The starting design was a 117-residue nanobody (VHH) that sat against a cupin from Pseudomonadota, mainly through CDR2 and CDR3. All structures and outcomes here were computed, not measured in an assay.

Target sequence: MALDHAQPLDIINVQPLAGKLQDVKTHSLLKTGKLQLMRLVLAADQSVPEHQVPGEITIQCLEGQAVVSTPGLSRTLGAGELMALSGGEPHALKATTAASLLVTILLNP

Starting binder: QLQLVESGGGLVQAGGSMRLSCAASGSFDSLPEGWHRQAPGKQRELVAAIMDDNAYYDDSVKGRFTISRDNTKNTVYLQMNSLKVEDTAVYYCARLVLEDGRFETYWGQGTQVTVSS

In silico complex, binder last:
Amino acid sequence: MALDHAQPLDIINVQPLAGKLQDVKTHSLLKTGKLQLMRLVLAADQSVPEHQVPGEITIQCLEGQAVVSTPGLSRTLGAGELMALSGGEPHALKATTAASLLVTILLNP
Amino acid sequence: QLQLVESGGGLVQAGGSMRLSCAASGSFDSLPEGWHRQAPGKQRELVAAIMDDNAYYDDSVKGRFTISRDNTKNTVYLQMNSLKVEDTAVYYCARLVLEDGRFETYWGQGTQVTVSS
Repeated sequence: MALDHAQPLDIINVQPLAGKLQDVKTHSLLKTGKLQLMRLVLAADQSVPEHQVPGEITIQCLEGQAVVSTPGLSRTLGAGELMALSGGEPHALKATTAASLLVTILLNP
Repeated sequence: QLQLVESGGGLVQAGGSMRLSCAASGSFDSLPEGWHRQAPGKQRELVAAIMDDNAYYDDSVKGRFTISRDNTKNTVYLQMNSLKVEDTAVYYCARLVLEDGRFETYWGQGTQVTVSS
């Protein structure tokens, strides 16, 4: 599916979706040659299975609550909290409540 | 439903080269793909990952292995050079896929690579 991305200098709204969470699906917000921004939208108890991204990423909880799991460590993110992961770090996510998160991905370190 | 098919495995002498292929049915944007391996008695481990043109390699294979993607064939490759007996394992390709708002990991069935001394 082709994605409608913002362009550099566009204002991207990352405020909580609140009552619209169940109407919005995970999507990309911006993709350049070096950077991608995604909004993850997870229902309560929905998971993203363990995977690895080559570049460094940040995962910021915008609303709700989600657990980020790495080998041997799990951390809960609430609204306004952010975690950075090194390139190649295995991780999974699970929303404990309905949540949306901003993921920033470095594409060309 | 996504299917991943590995090919290219087999027997090779130490110091030799081999290329693994992972062909997929379907097309996906900007999501991680990778190769993992599992040696007898060991846990499965990541070997290499690719997303767009960005690649990550486990330290044990850096400089010897190269991951690449051919978008026209929807195929990911693992070029393995300077193979060592310690590289002997079943190699699996994997993709993280976003379908209908949900993330799923798809795995191939695996292909055996055996490196003889």

Numbering is sequential along each chain, with no antibody scheme. In CDR2, binder A49, M51, N54 and Y56 gathered around target loop residue P54. Y56 also reached target G87 and G88, and binder D52 formed a salt bridge with target K31. Framework L46 lay against target Q52.

In CDR3, L96 rested on target P49 and H51, L98 on target T26, and F103 on target T26 and V48. Binder D100 formed a salt bridge with target K25, while G101 and R102 met target Q46.

## Step 1: M51F+Y56H

The binder with M51F+Y56H was predicted to underperform the starting design. Both original CDR2 residues had flanked target P54, and the variant could not be placed reliably. A rigid ring at 51 or a smaller, more polar one at 56 may have fitted that loop poorly.

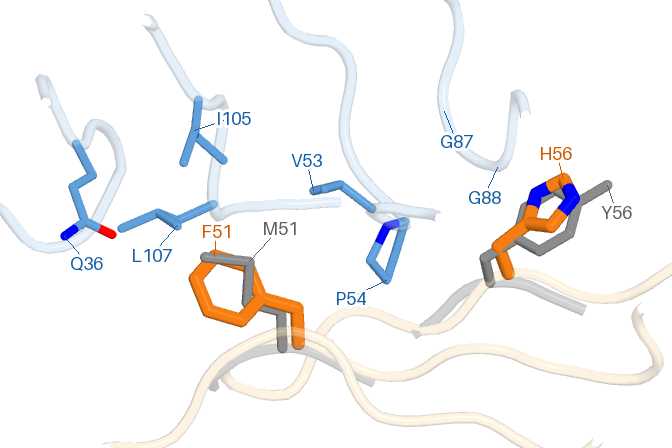
M51F+Y56H near target P54, G87 and G88, with old side chains gray, new ones orange and target residues blue. Here and below, any dashes link polar atoms that lie close in one sampled model; the description keeps to bonds found in a majority of the models.

## Step 2: I50L+L98F

I50L+L98F sharply reduced predicted binding relative to the start. Binder I50 had only grazed target P54, while L98 had rested on target T26. Phenylalanine may have been too bulky there, but no dependable pose was available to check.

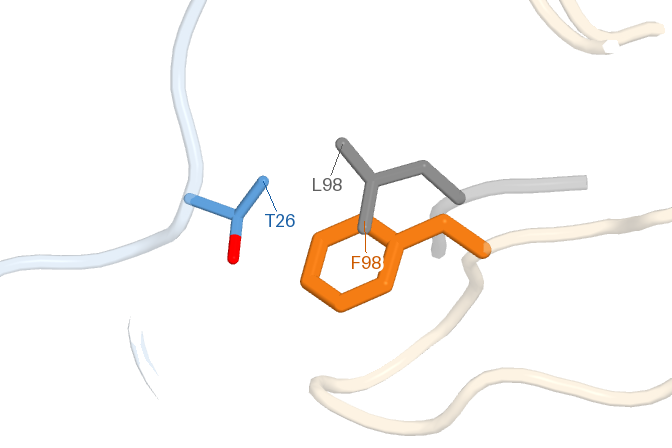
L98F beside target T26.

## Step 3: L98I+D100K

The binder bearing L98I+D100K fell far behind the start in predicted binding. Its placement was uncertain. Lysine replaced the acid paired with target K25, plausibly turning attraction into repulsion, while isoleucine altered the shape facing target T26.

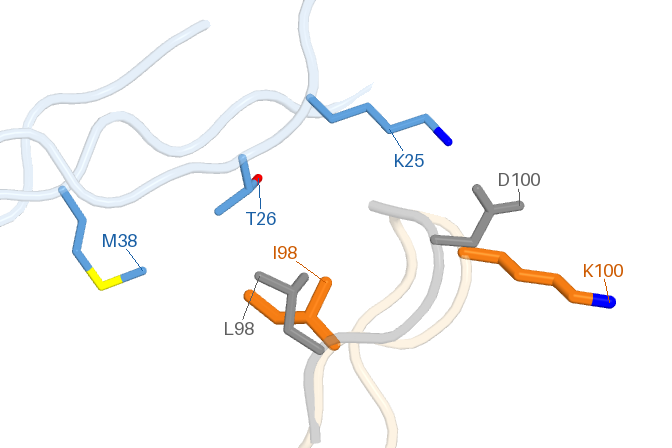
L98I+D100K with target K25, T26 and M38.

## Step 4: L96I+L98G

In short, the prediction for L96I+L98G was far worse than for the start. No clear binding mode emerged. Glycine removed the side chain covering target T26 and may have loosened CDR3, while isoleucine put a differently branched group toward target P49 and H51.

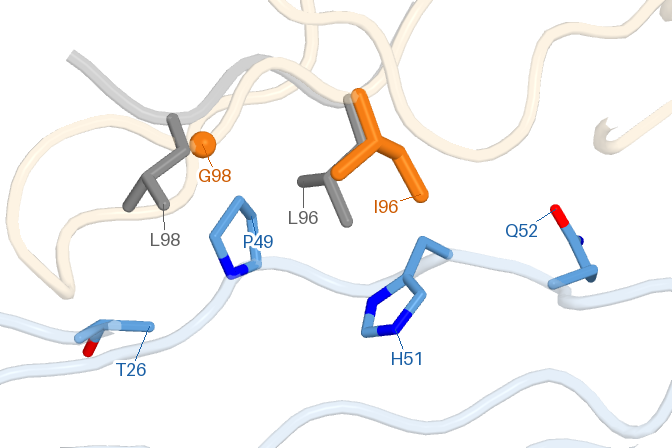
L96I+L98G laid onto the earlier design's pose, with target T26, P49 and H51.

## Step 5: L96Y+R102T

The binder with L96Y+R102T was expected to bind much more weakly than the start. Tyrosine brought a ring and a hydroxyl to the position facing target P49 and H51, and threonine shortened the side chain that had reached target Q46. Without a trustworthy pose, the cause stayed open.

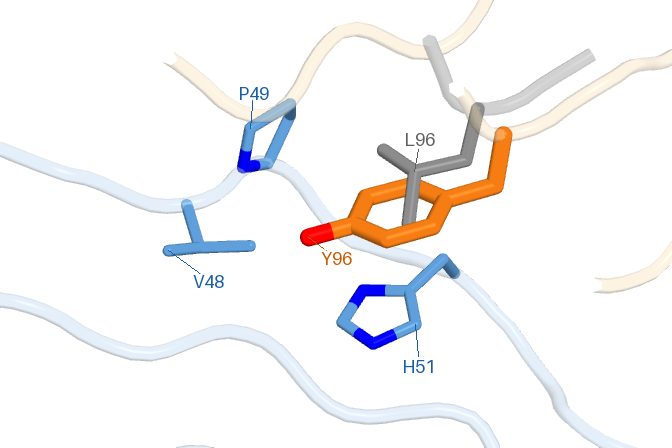
L96Y with target V48, P49 and H51.

## Step 6: L96F+E104Y

L96F+E104Y improved predicted binding over the start, and both substitutions were carried forward. Binder F96 kept target P49 and H51 and added strand residue V48, while binder F103 gained target L40. Position 104 only brushed target P49 before and after. This suggests that the larger nonpolar ring at 96 filled the patch better, though neither substitution was tested alone.

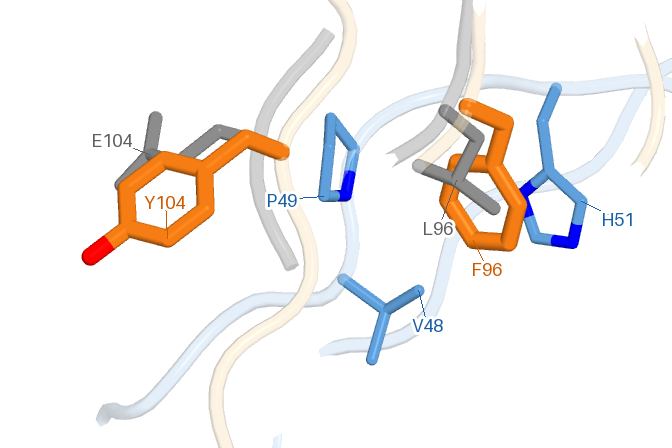
L96F+E104Y with target V48, P49 and H51.

## Step 7: Y56Q+F96Q

The binder bearing Y56Q+F96Q was predicted to trail the step 6 design badly. It had no reliable pose. Flexible, polar glutamines replaced rings on target P54, G87 and G88 and on target V48, P49 and H51, probably sacrificing broad packing at both patches.

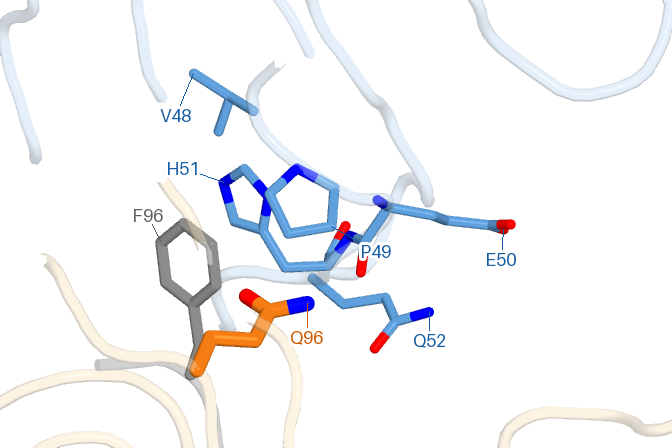
F96Q laid onto the earlier design's pose, with target V48, P49 and H51.

## Step 8: M51N+L98S

The computed verdict on M51N+L98S was far worse than on the best design so far. Binder M51 had by then been touching target P54, I105 and L107, and L98 still covered target T26. Shorter polar groups presumably served these surfaces poorly, although the variant's placement was unresolved.

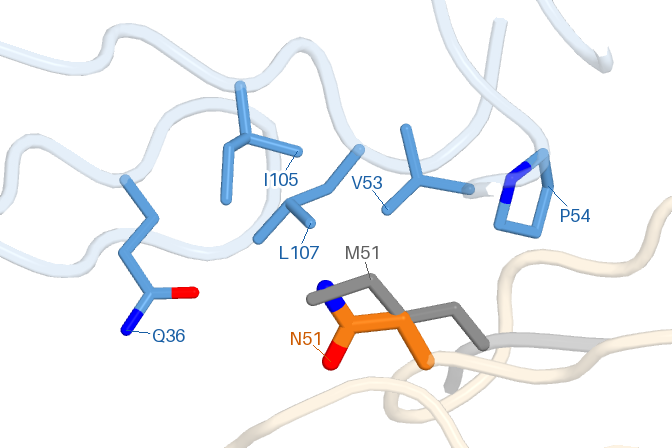
M51N with target P54, I105 and L107.

## Step 9: I50M+F96M

The binder with I50M+F96M was predicted to underperform the best design so far. Position 50 remained marginal to target P54. Binder M96 kept target P49 and H51 but lost V48, leaving the contacts leucine had made, which fits the idea that phenylalanine's extra coverage mattered.

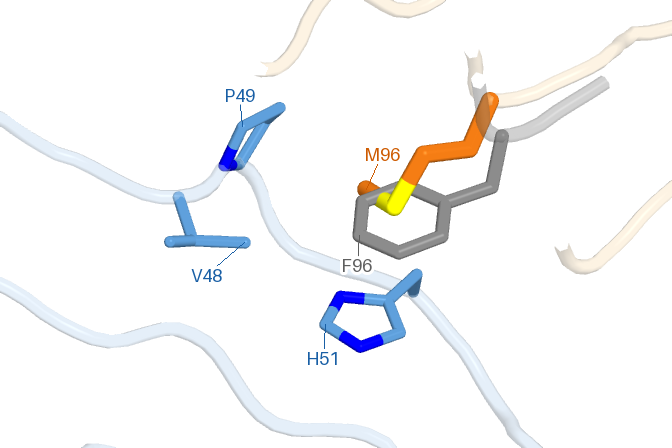
F96M with target V48, P49 and H51.

## Step 10: M51Y+T105L

M51Y+T105L raised predicted binding above the step 6 design, and both were kept. Binder Y51 preserved methionine's packing against target P54, I105 and L107 and added a hydrogen bond to target Q36. In CDR3, L105 settled onto target P49, which threonine had only skimmed. Either gain could have outweighed the contact lost between binder P32 and target Q52.

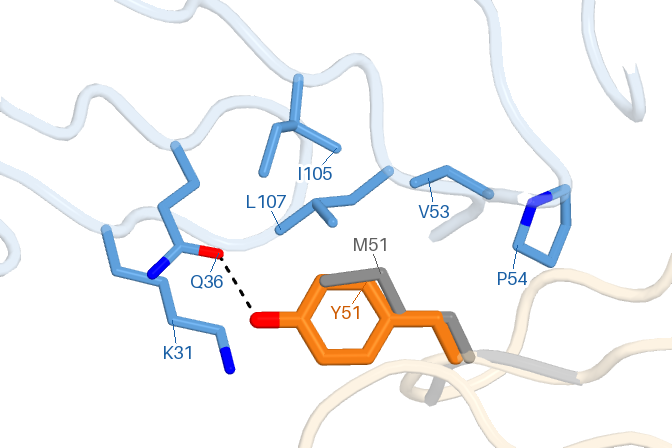
M51Y with target Q36, P54, I105 and L107.

## Step 11: R102L+F103I

The binder bearing R102L+F103I performed far below the step 10 design in the prediction. Binder R102 had hardly engaged target Q46, whereas F103 had spanned target T26, L40 and V48. Losing that ring seems the likelier cause, but the variant could not be positioned with confidence.

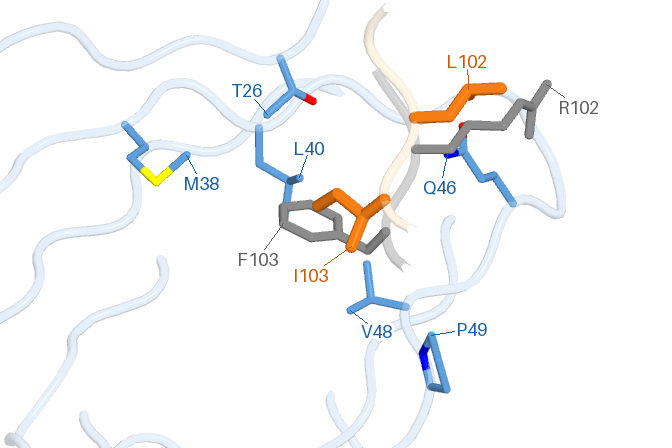
R102L+F103I with target T26, L40, Q46 and V48.

## Step 12: N54D+L105K

In brief, N54D+L105K was predicted to be far worse than the best design so far. Binder D54 and K105 kept the earlier packing and added hydrogen bonds to the backbones of target N108 and E50, respectively. Elsewhere, binder A49 lost target P54 and Y56 lost target G87. These mixed changes did not explain so large a drop, though partly burying two charges may have been costly.

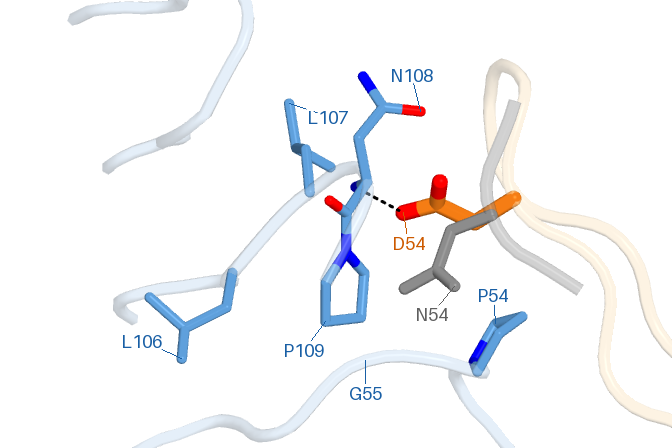
N54D with target P54, L107 and N108.

## Step 13: P32V+Y51M

P32V+Y51M improved predicted binding over the step 10 design, and both were carried forward. In CDR1, proline's packing against target V53 gave way to light contact with target Q52, V53 and P54. Restored M51 kept its nonpolar partners without the hydrogen bond to target Q36, and binder N54 lost target P54. The contacts did not explain the gain; removing proline perhaps let CDR1 relax.

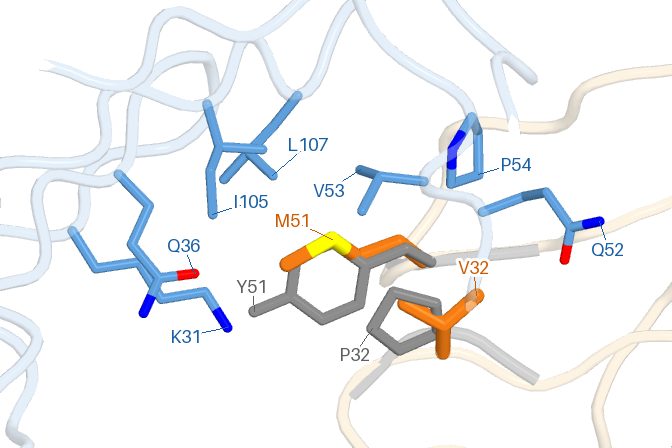
P32V+Y51M with target Q36, Q52, V53 and P54.

## Step 14: V32F+D100T

The binder with V32F+D100T was expected to bind far less well than the step 13 design. Binder F32 pressed more fully against target Q52, V53 and P54, but T100 could not keep the salt bridge to target K25. Binder Y56 also lost target G88, and F96 lost target P49. Together these losses apparently outweighed the new packing.

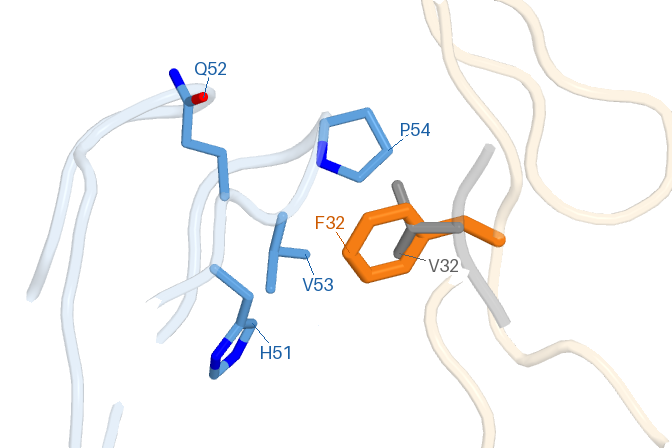
V32F with target Q52, V53 and P54.

## Step 15: M51L+L98I

M51L+L98I greatly reduced predicted binding relative to the best design so far. Binder L51 retained methionine's partners, but I98 only grazed target T26 and M38, and binder A49 lost target P54. Isoleucine branches closer to the backbone than leucine and may have covered target T26 less well.

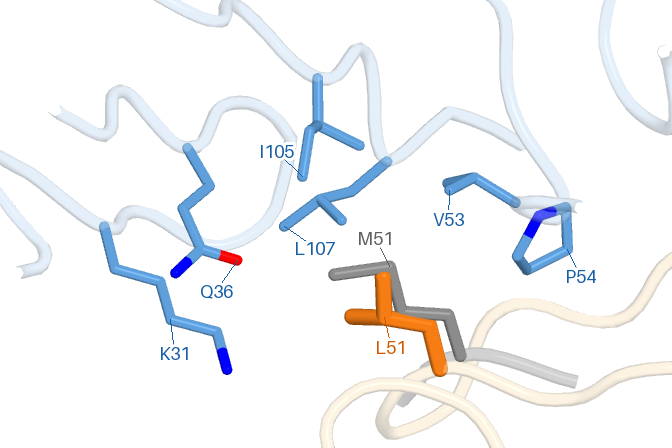
M51L with target P54, I105 and L107.

## Step 16: M51L+D52W

The binder bearing M51L+D52W lagged far behind the best design so far in modelled binding. Binder W52 lay against target K31 and L107, giving up aspartate's salt bridge to that lysine. Bulk may have been a poor exchange for charge, although L51, with its partners again unchanged, could also have contributed.

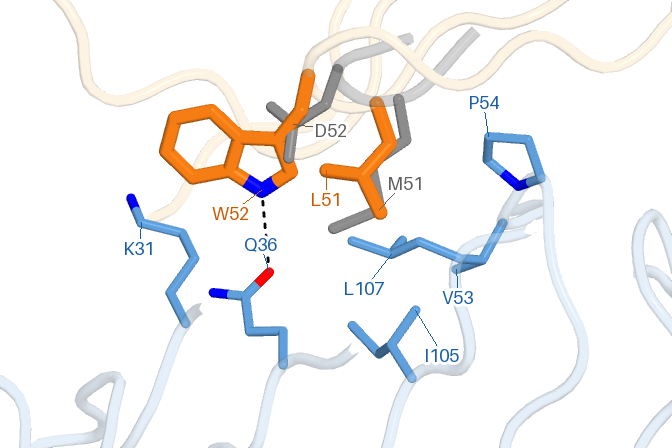
M51L+D52W with target K31, P54, I105 and L107.

## Step 17: N54W+G101Y

Put simply, the prediction for N54W+G101Y was far worse than for the best design so far. Binder W54 traded target L107 for P54 and G55 while keeping N108. Binder Y101 leaned on target K25, whose salt bridge to binder D100 disappeared, possibly displaced by the ring. Binder Y56 also lost target G87.

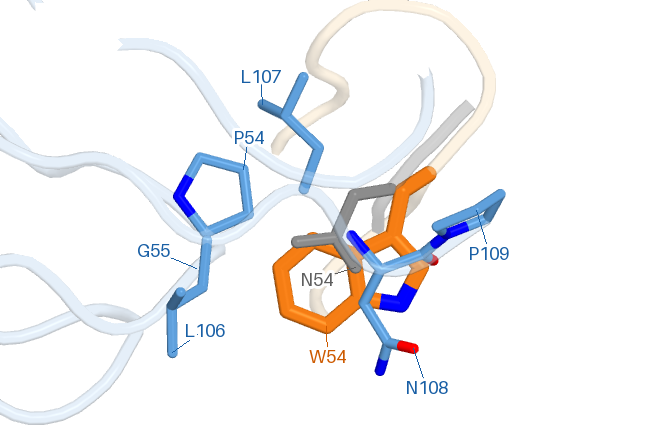
N54W with target P54, G55 and N108.

## Step 18: L31I+I50P

The binder with L31I+I50P was predicted to underperform the best design so far by a wide margin. In CDR1, I31 gained target M38, where leucine had lacked a steady partner. Binder P50 made no lasting contact, and nearby M51, D52 and Y56 lost target I105, the K31 salt bridge and G87, respectively. Proline may have distorted the CDR2 backbone.

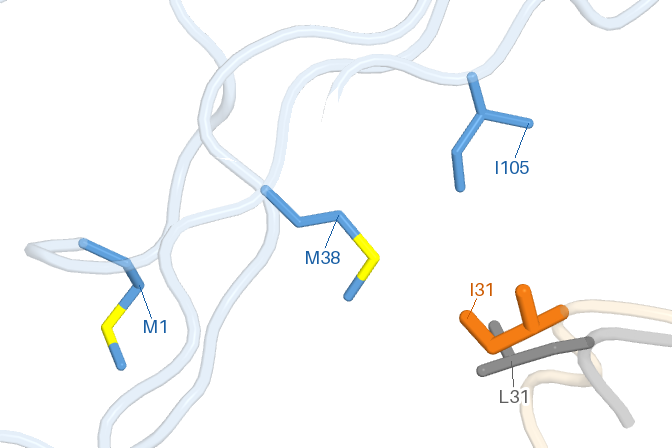
L31I with target M1, M38 and I105.

## The resulting design

The best design overall came from step 13 and carried P32V+L96F+E104Y+T105L. Its predicted binding was far better than the start's, with a confidently modelled interface.

Final binder: QLQLVESGGGLVQAGGSMRLSCAASGSFDSLVEGWHRQAPGKQRELVAAIMDDNAYYDDSVKGRFTISRDNTKNTVYLQMNSLKVEDTAVYYCARFVLEDGRFYLYWGQGTQVTVSS

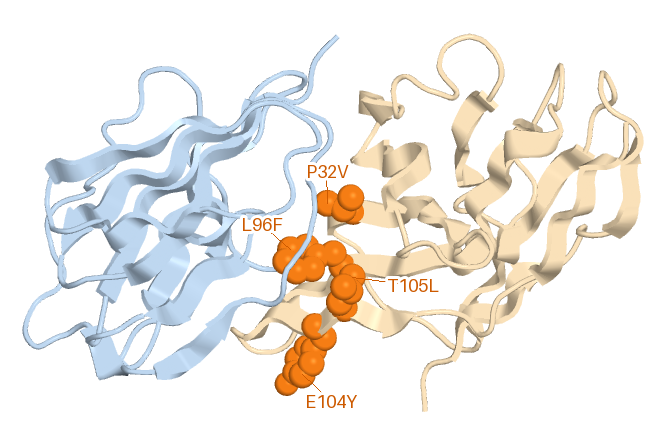
The final complex, with the target pale blue, the binder pale orange and side chains that differ from the start as orange spheres.

## What the target wants

The predictions favored nonpolar packing supported by two salt bridges. In CDR3, that meant phenylalanine at 96 against target V48, P49 and H51, another at 103 against target T26, L40 and V48, and leucines at 98 and 105 against target T26 and P49. In CDR2, it meant methionine or tyrosine at 51 against target P54, I105 and L107, and tyrosine at 56 over target P54, G87 and G88. Aspartates at binder 52 and 100 complemented target K31 and K25.

Designs fared worse in the predictions when they broke either salt bridge, replaced binder L98, gave up Y56, F96 or F103, added charges at binder 54 and 105, or put proline at binder 50. Substitutions always came in pairs, so each single-position preference remains an inference.